The binder covers a patch where strands of the target, a GYD domain-containing protein from Actinomycetes, meet a short helical stretch and its neighbouring loops. The strands offer aromatic and small side chains, while the helix mixes hydrophobic and charged ones.

Target sequence: MYISIVLWNLKDSEATVESLREYLRDYAVDAFSTLKGMRMKTWFADSEKGYWGAVYLWDGVNMENPLSVSRAIELIGYPPTTTSVFAVEAIAEGVSVIESFAGVGRAFEEASATDPVGESA

The starting binder, a nanobody: EVQLVESGGGLVQPGGSLRLSCAASGFTFSDYWMSWVRQAPGKGLEWIGRISDDGKAYYNPSLKSLVTISRDNSKNTLYLQMNSLRAEDTATYYCARLDWMVEGLDYWGQGTTVTVSS

Nothing here is measured in a lab: the structures are predicted, and each outcome comes from a computed score for the interface. Residues are numbered sequentially along each chain, without an antibody numbering scheme. Every substitution is in the binder, and each variant is compared with the working design, the best so far.

## V102→T

What does a hydroxyl do in the binder's CDR3 loop, with V102→T?

Result: Computed binding goes up, and T102 is carried forward. Like valine, threonine rests against target T83, and its similar shape with added polarity may suit that neighbour. Elsewhere, binder Y58 gains contact with target E74.

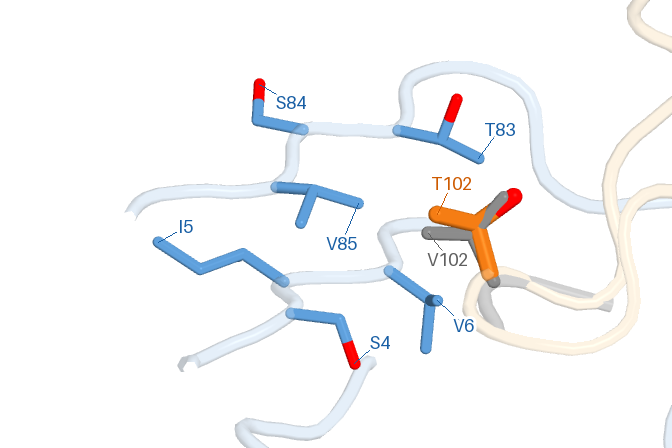
V102→T near target V6, T83 and V85, with the old side chain gray, the new one orange and target residues blue. These views use one predicted model apiece and draw its polar contacts as dashes; some don't hold up in repeat predictions, and the text doesn't count them.

## Y58→A and L105→I

How do Y58→A in CDR2 and L105→I in CDR3 fare together?

Result: The variant ranks worse and is dropped. Isoleucine keeps leucine's contact with target P79, but alanine loses tyrosine's contact with target E74. The missing ring is a plausible cause, though the pair leaves that open.

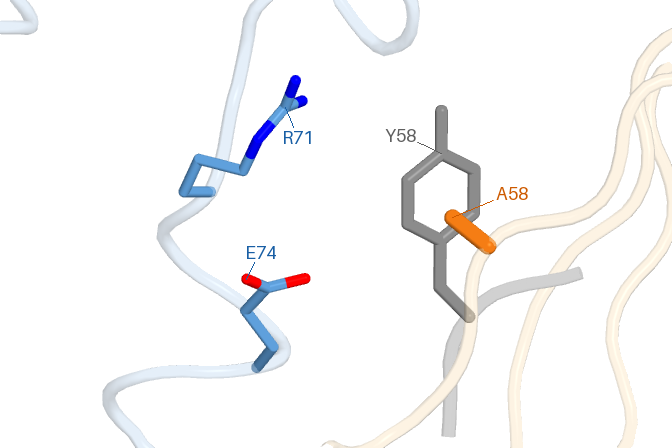
Y58→A beside target R71 and E74.

## M101→F and T102→W

What if M101→F and T102→W put adjacent aromatic rings in CDR3?

Result: Predicted binding is far weaker, and neither is kept. Before, M101 lies against target Y2 and W58, and T102 against target T83. Afterwards the binder cannot be placed reliably, perhaps because the combined bulk is too much for these strands.

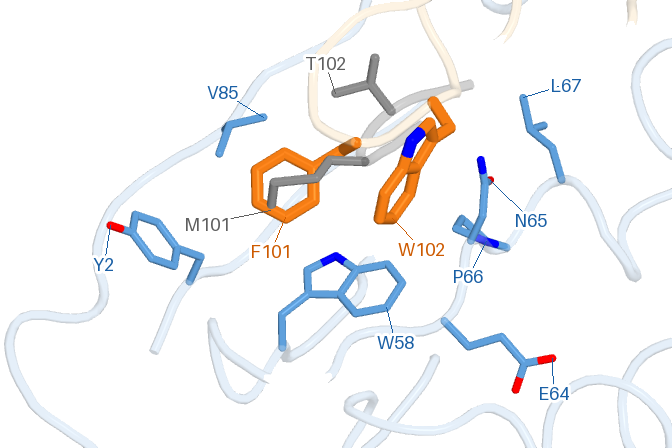
M101→F and T102→W near target Y2, W58, P66 and V85.

## L105→K

Can L105→K bring a positive charge into CDR3?

Result: It is inferior by the score, so leucine stays. Leucine sits against target P79, while the lysine variant has no dependable modelled position. Proline's nonpolar ring probably prefers an uncharged partner.

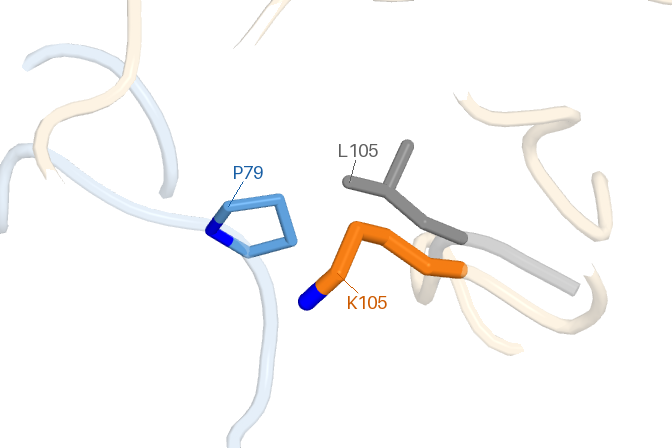
L105→K beside target P79.

## R50→Y and E103→D

What happens with R50→Y in CDR2 and E103→D in CDR3?

Result: Computed binding goes down sharply, and both are discarded. In the working design, R50 forms a salt bridge with target E74 and hydrogen bonds to the backbone of target L67 and S70, while E103 hydrogen bonds to target Y56 and S70. Losing arginine's charge or glutamate's reach could disrupt this network, but the new complex is too uncertain to tell.

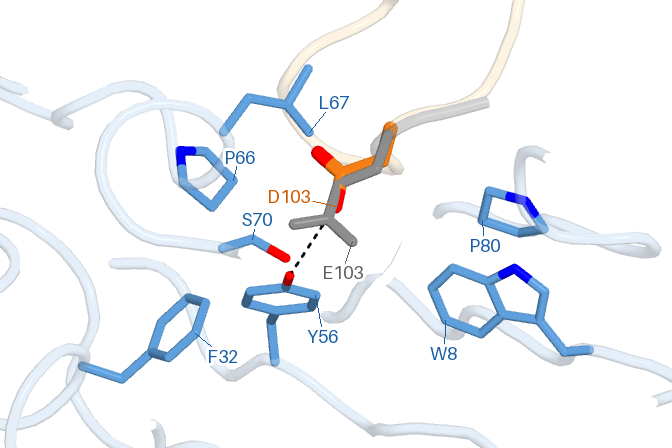
E103→D among target Y56, L67, S70 and P80.

## W33→H and M101→F

How does W33→H in CDR1 combine with M101→F?

Result: The pair ranks better and enters the working design. Histidine keeps tryptophan's contact with target L67 but lets go of S68. Phenylalanine loses a backbone hydrogen bond to target S4, yet touches target M63 and V85 as well as Y2 and W58. Binder Y58 also gains a hydrogen bond to target R71. Broader hydrophobic contact may help, though neither substitution is tested alone.

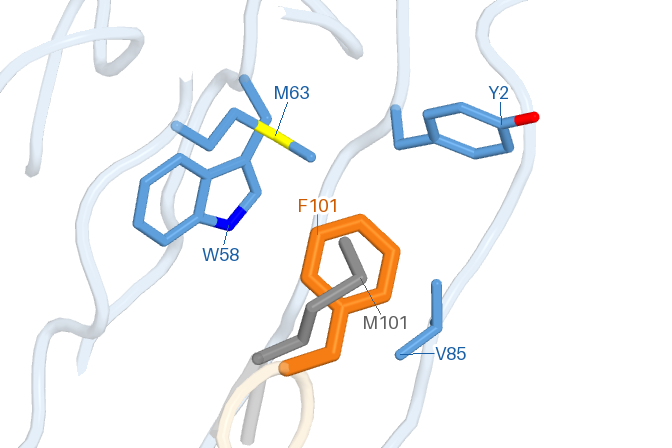
M101→F among target Y2, W58, M63 and V85.

## Y58→A and W100→N

What comes of replacing two aromatics, through Y58→A and CDR3's W100→N?

Result: Predicted binding is weaker, so both rings stay. Alanine still touches target E74 but loses the hydrogen bond and packing with target R71. Asparagine hydrogen bonds to target N65, whereas tryptophan spans M63, N65 and P66. The new bond apparently does not repay the combined losses.

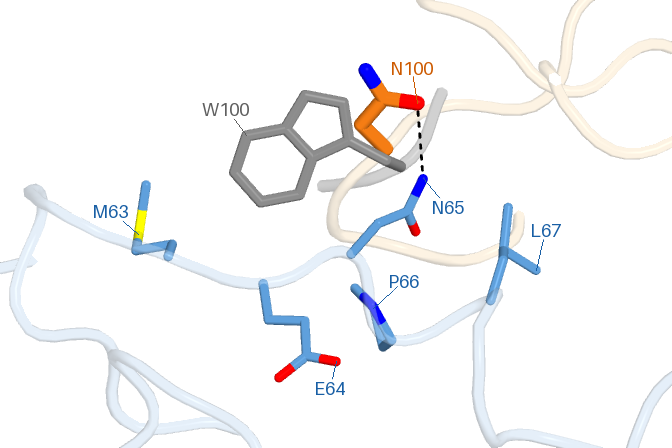
W100→N near target M63, N65 and P66.

## E103→P

How does CDR3 respond to E103→P?

Result: This variant ranks far worse and is set aside. Glutamate hydrogen bonds to target Y56 and nestles among target V6, P66, L67 and P80. With proline, no trustworthy arrangement emerges. Its ring restricts the backbone and removes an amide hydrogen, which may distort the loop.

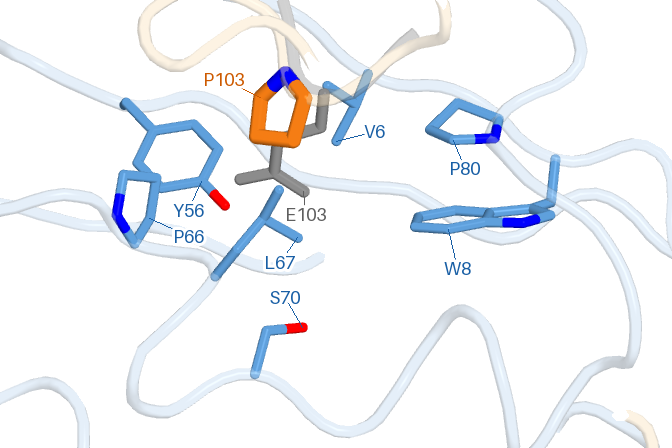
E103→P among target V6, Y56, L67 and P80.

## D54→E

Does a longer acid in CDR2, D54→E, make a difference?

Result: Computed binding is essentially unchanged, and D54 remains. Neither side chain makes lasting contact with the target, which probably explains the indifference.

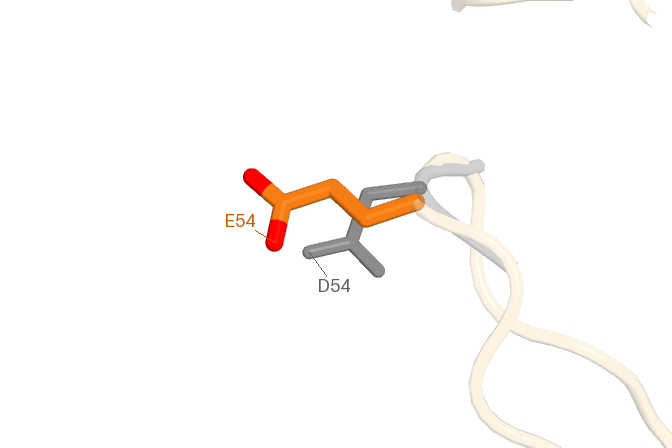
D54→E, with no target residue close enough to draw.

## H33→W and W100→F

What about restoring one tryptophan with H33→W while replacing another with W100→F?

Result: The combination is inferior by the score and is not kept. W33 reaches target N65 and S68 in addition to L67, and F100 adds target E64 to the residues tryptophan touches. Binder Y58, however, loses its hold on target R71, which may outweigh those additions.

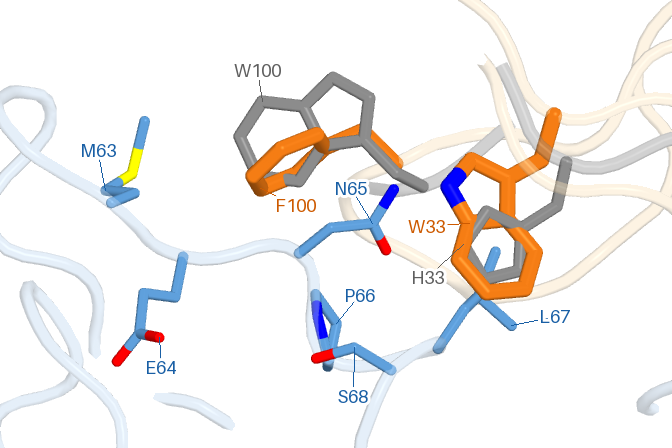
W100→F and H33→W along target residues M63 to S68.

## E103→G

What if E103→G removes this side chain altogether?

Result: The variant ranks about level, and glutamate stays. Glycine gives up the hydrogen bond to target Y56 and only grazes target L67, I73, P79 and P80. The contacts do not explain so little change, but the outcome suggests that proline's penalty comes from its own geometry more than from the missing glutamate.

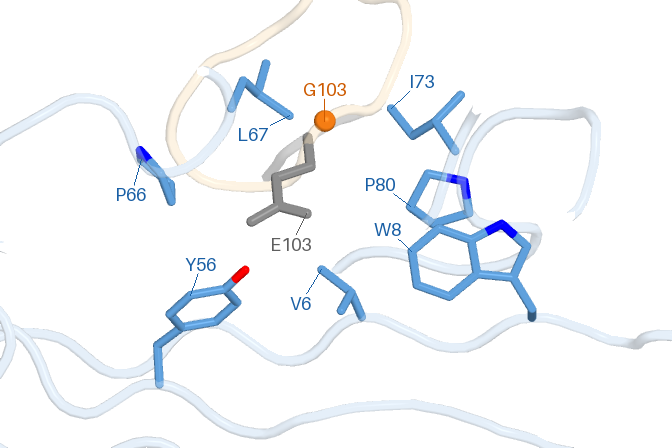
E103→G near target Y56, L67, I73 and P80.

## H33→M

Does a flexible side chain suit CDR1, with H33→M?

Result: Predicted binding is much weaker, so histidine is retained. Methionine keeps the contact with target L67 and adds S68, leaving the drop unexplained by contacts. A flat ring, which histidine and tryptophan share, may matter here.

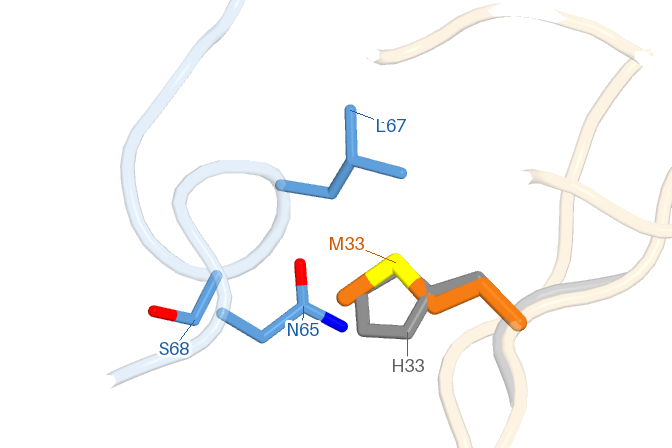
H33→M beside target N65, L67 and S68.

## R50→E

What does reversing a charge with R50→E do?

Result: Computed binding goes down steeply, and arginine stays. R50 pairs with target E74 and donates hydrogen bonds to the backbone of target L67 and S70, while the variant has no reliable placement. Glutamate cannot donate those bonds and probably repels E74, despite the positive target R71 nearby.

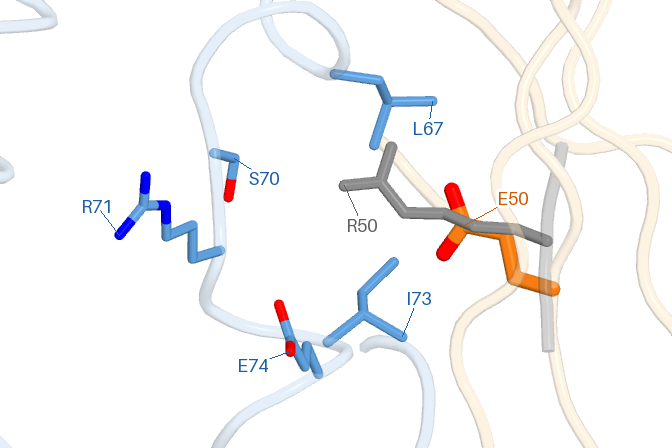
R50→E near target L67, S70, R71 and E74.

## L98→Y and W100→V

What if bulk shifts within CDR3, through L98→Y and W100→V?

Result: The variant is superior by the score and becomes the working design. Tyrosine keeps leucine's contact with target L67 and extends to I73, while valine merely brushes target M63, N65 and P66, where tryptophan had packed. Binder F101 gains a backbone hydrogen bond to target W58, and binder T102 and E103 reach target V6 and W8, respectively. Together, the substitutions may let the loop settle against the strands.

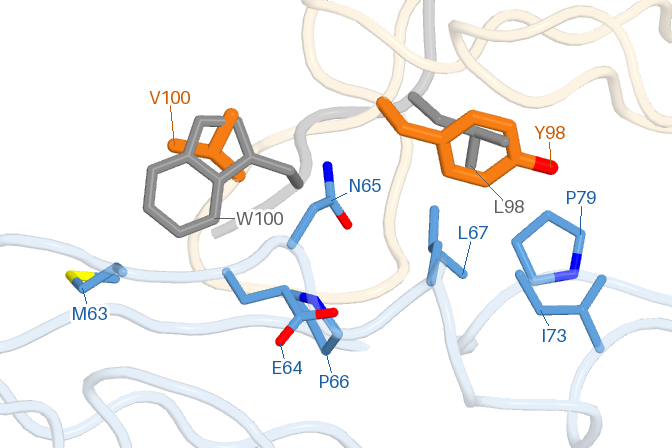
W100→V and L98→Y near target M63, P66, L67 and I73.

## H33→W and F101→M

How do the original residues fare in this altered setting, with H33→W and F101→M?

Result: Predicted binding is stronger, and both are carried forward. Tryptophan adds target N65 and S68 to L67. Methionine matches phenylalanine's contacts with target Y2, W58, M63 and V85, and keeps the backbone hydrogen bonds to S4 and W58. Binder framework residue W47 gains a backbone hydrogen bond with target G77. Since the opposite swap helped earlier, the preference seems to depend on binder positions 98 and 100.

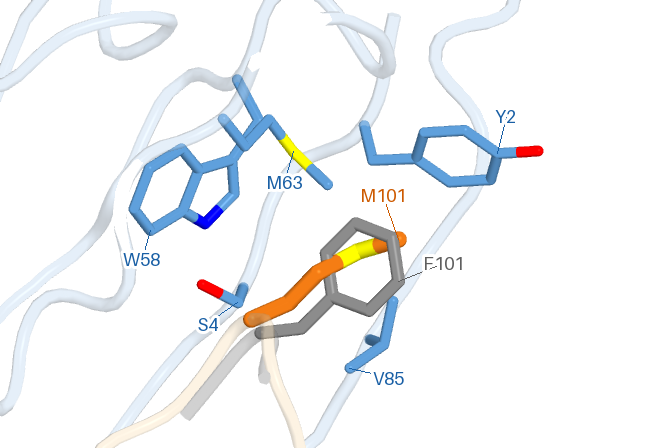
F101→M among target Y2, S4, W58, M63 and V85.

## D54→E and Y98→L

What follows from pairing D54→E with Y98→L?

Result: The variant ranks far worse and is dropped. Binder position 54 still has no lasting target contact, and leucine touches target L67 just as tyrosine does, so the contacts offer no explanation. D54→E alone was neutral in an earlier design, which makes the lost tyrosine the likelier cause.

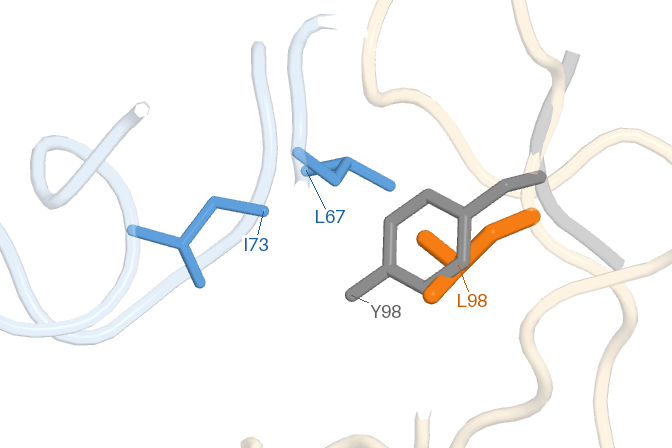
Y98→L beside target L67 and I73.

## What this target wants

The best design overall carries L98→Y, W100→V and V102→T. It ranks far better than the start, with a confidently predicted interface.

Final sequence: EVQLVESGGGLVQPGGSLRLSCAASGFTFSDYWMSWVRQAPGKGLEWIGRISDDGKAYYNPSLKSLVTISRDNSKNTLYLQMNSLRAEDTATYYCARYDVMTEGLDYWGQGTTVTVSS

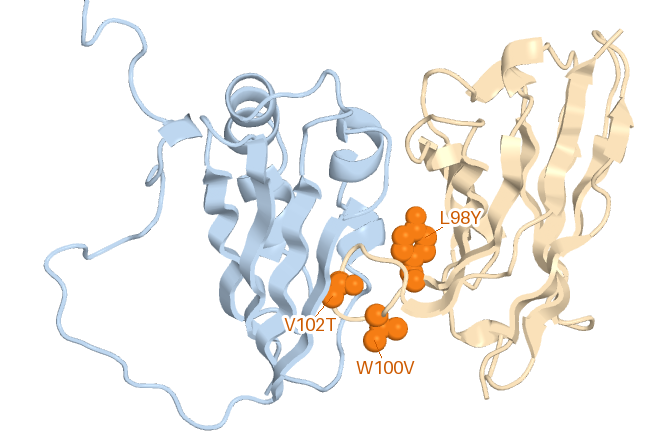
The final complex, with the target pale blue, the binder pale orange and side chains that differ from the start as orange spheres.

Along the target's helix, the predictions favor arginine at binder position 50, bonding to target E74 and the nearby backbone. They also favor rings at binder positions 33 and probably 98, both against target L67. Binder Y58, beside target R71, looks worth keeping, although it is only ever replaced alongside another substitution.

Against the strands, they favor methionine or phenylalanine at binder position 101, depending on context, and a small, polar threonine at 102. Valine works at 100 when paired with Y98, and binder L105 gives target P79 a nonpolar partner. Binder E103 ends up bonded to target K41, Y56 and S70, yet glycine does about as well in an earlier design, so contacts alone do not prove importance.

The predictions argue against binder glutamate at 50, methionine at 33, proline at 103, lysine at 105, and the bulky pairing of F101 with W102.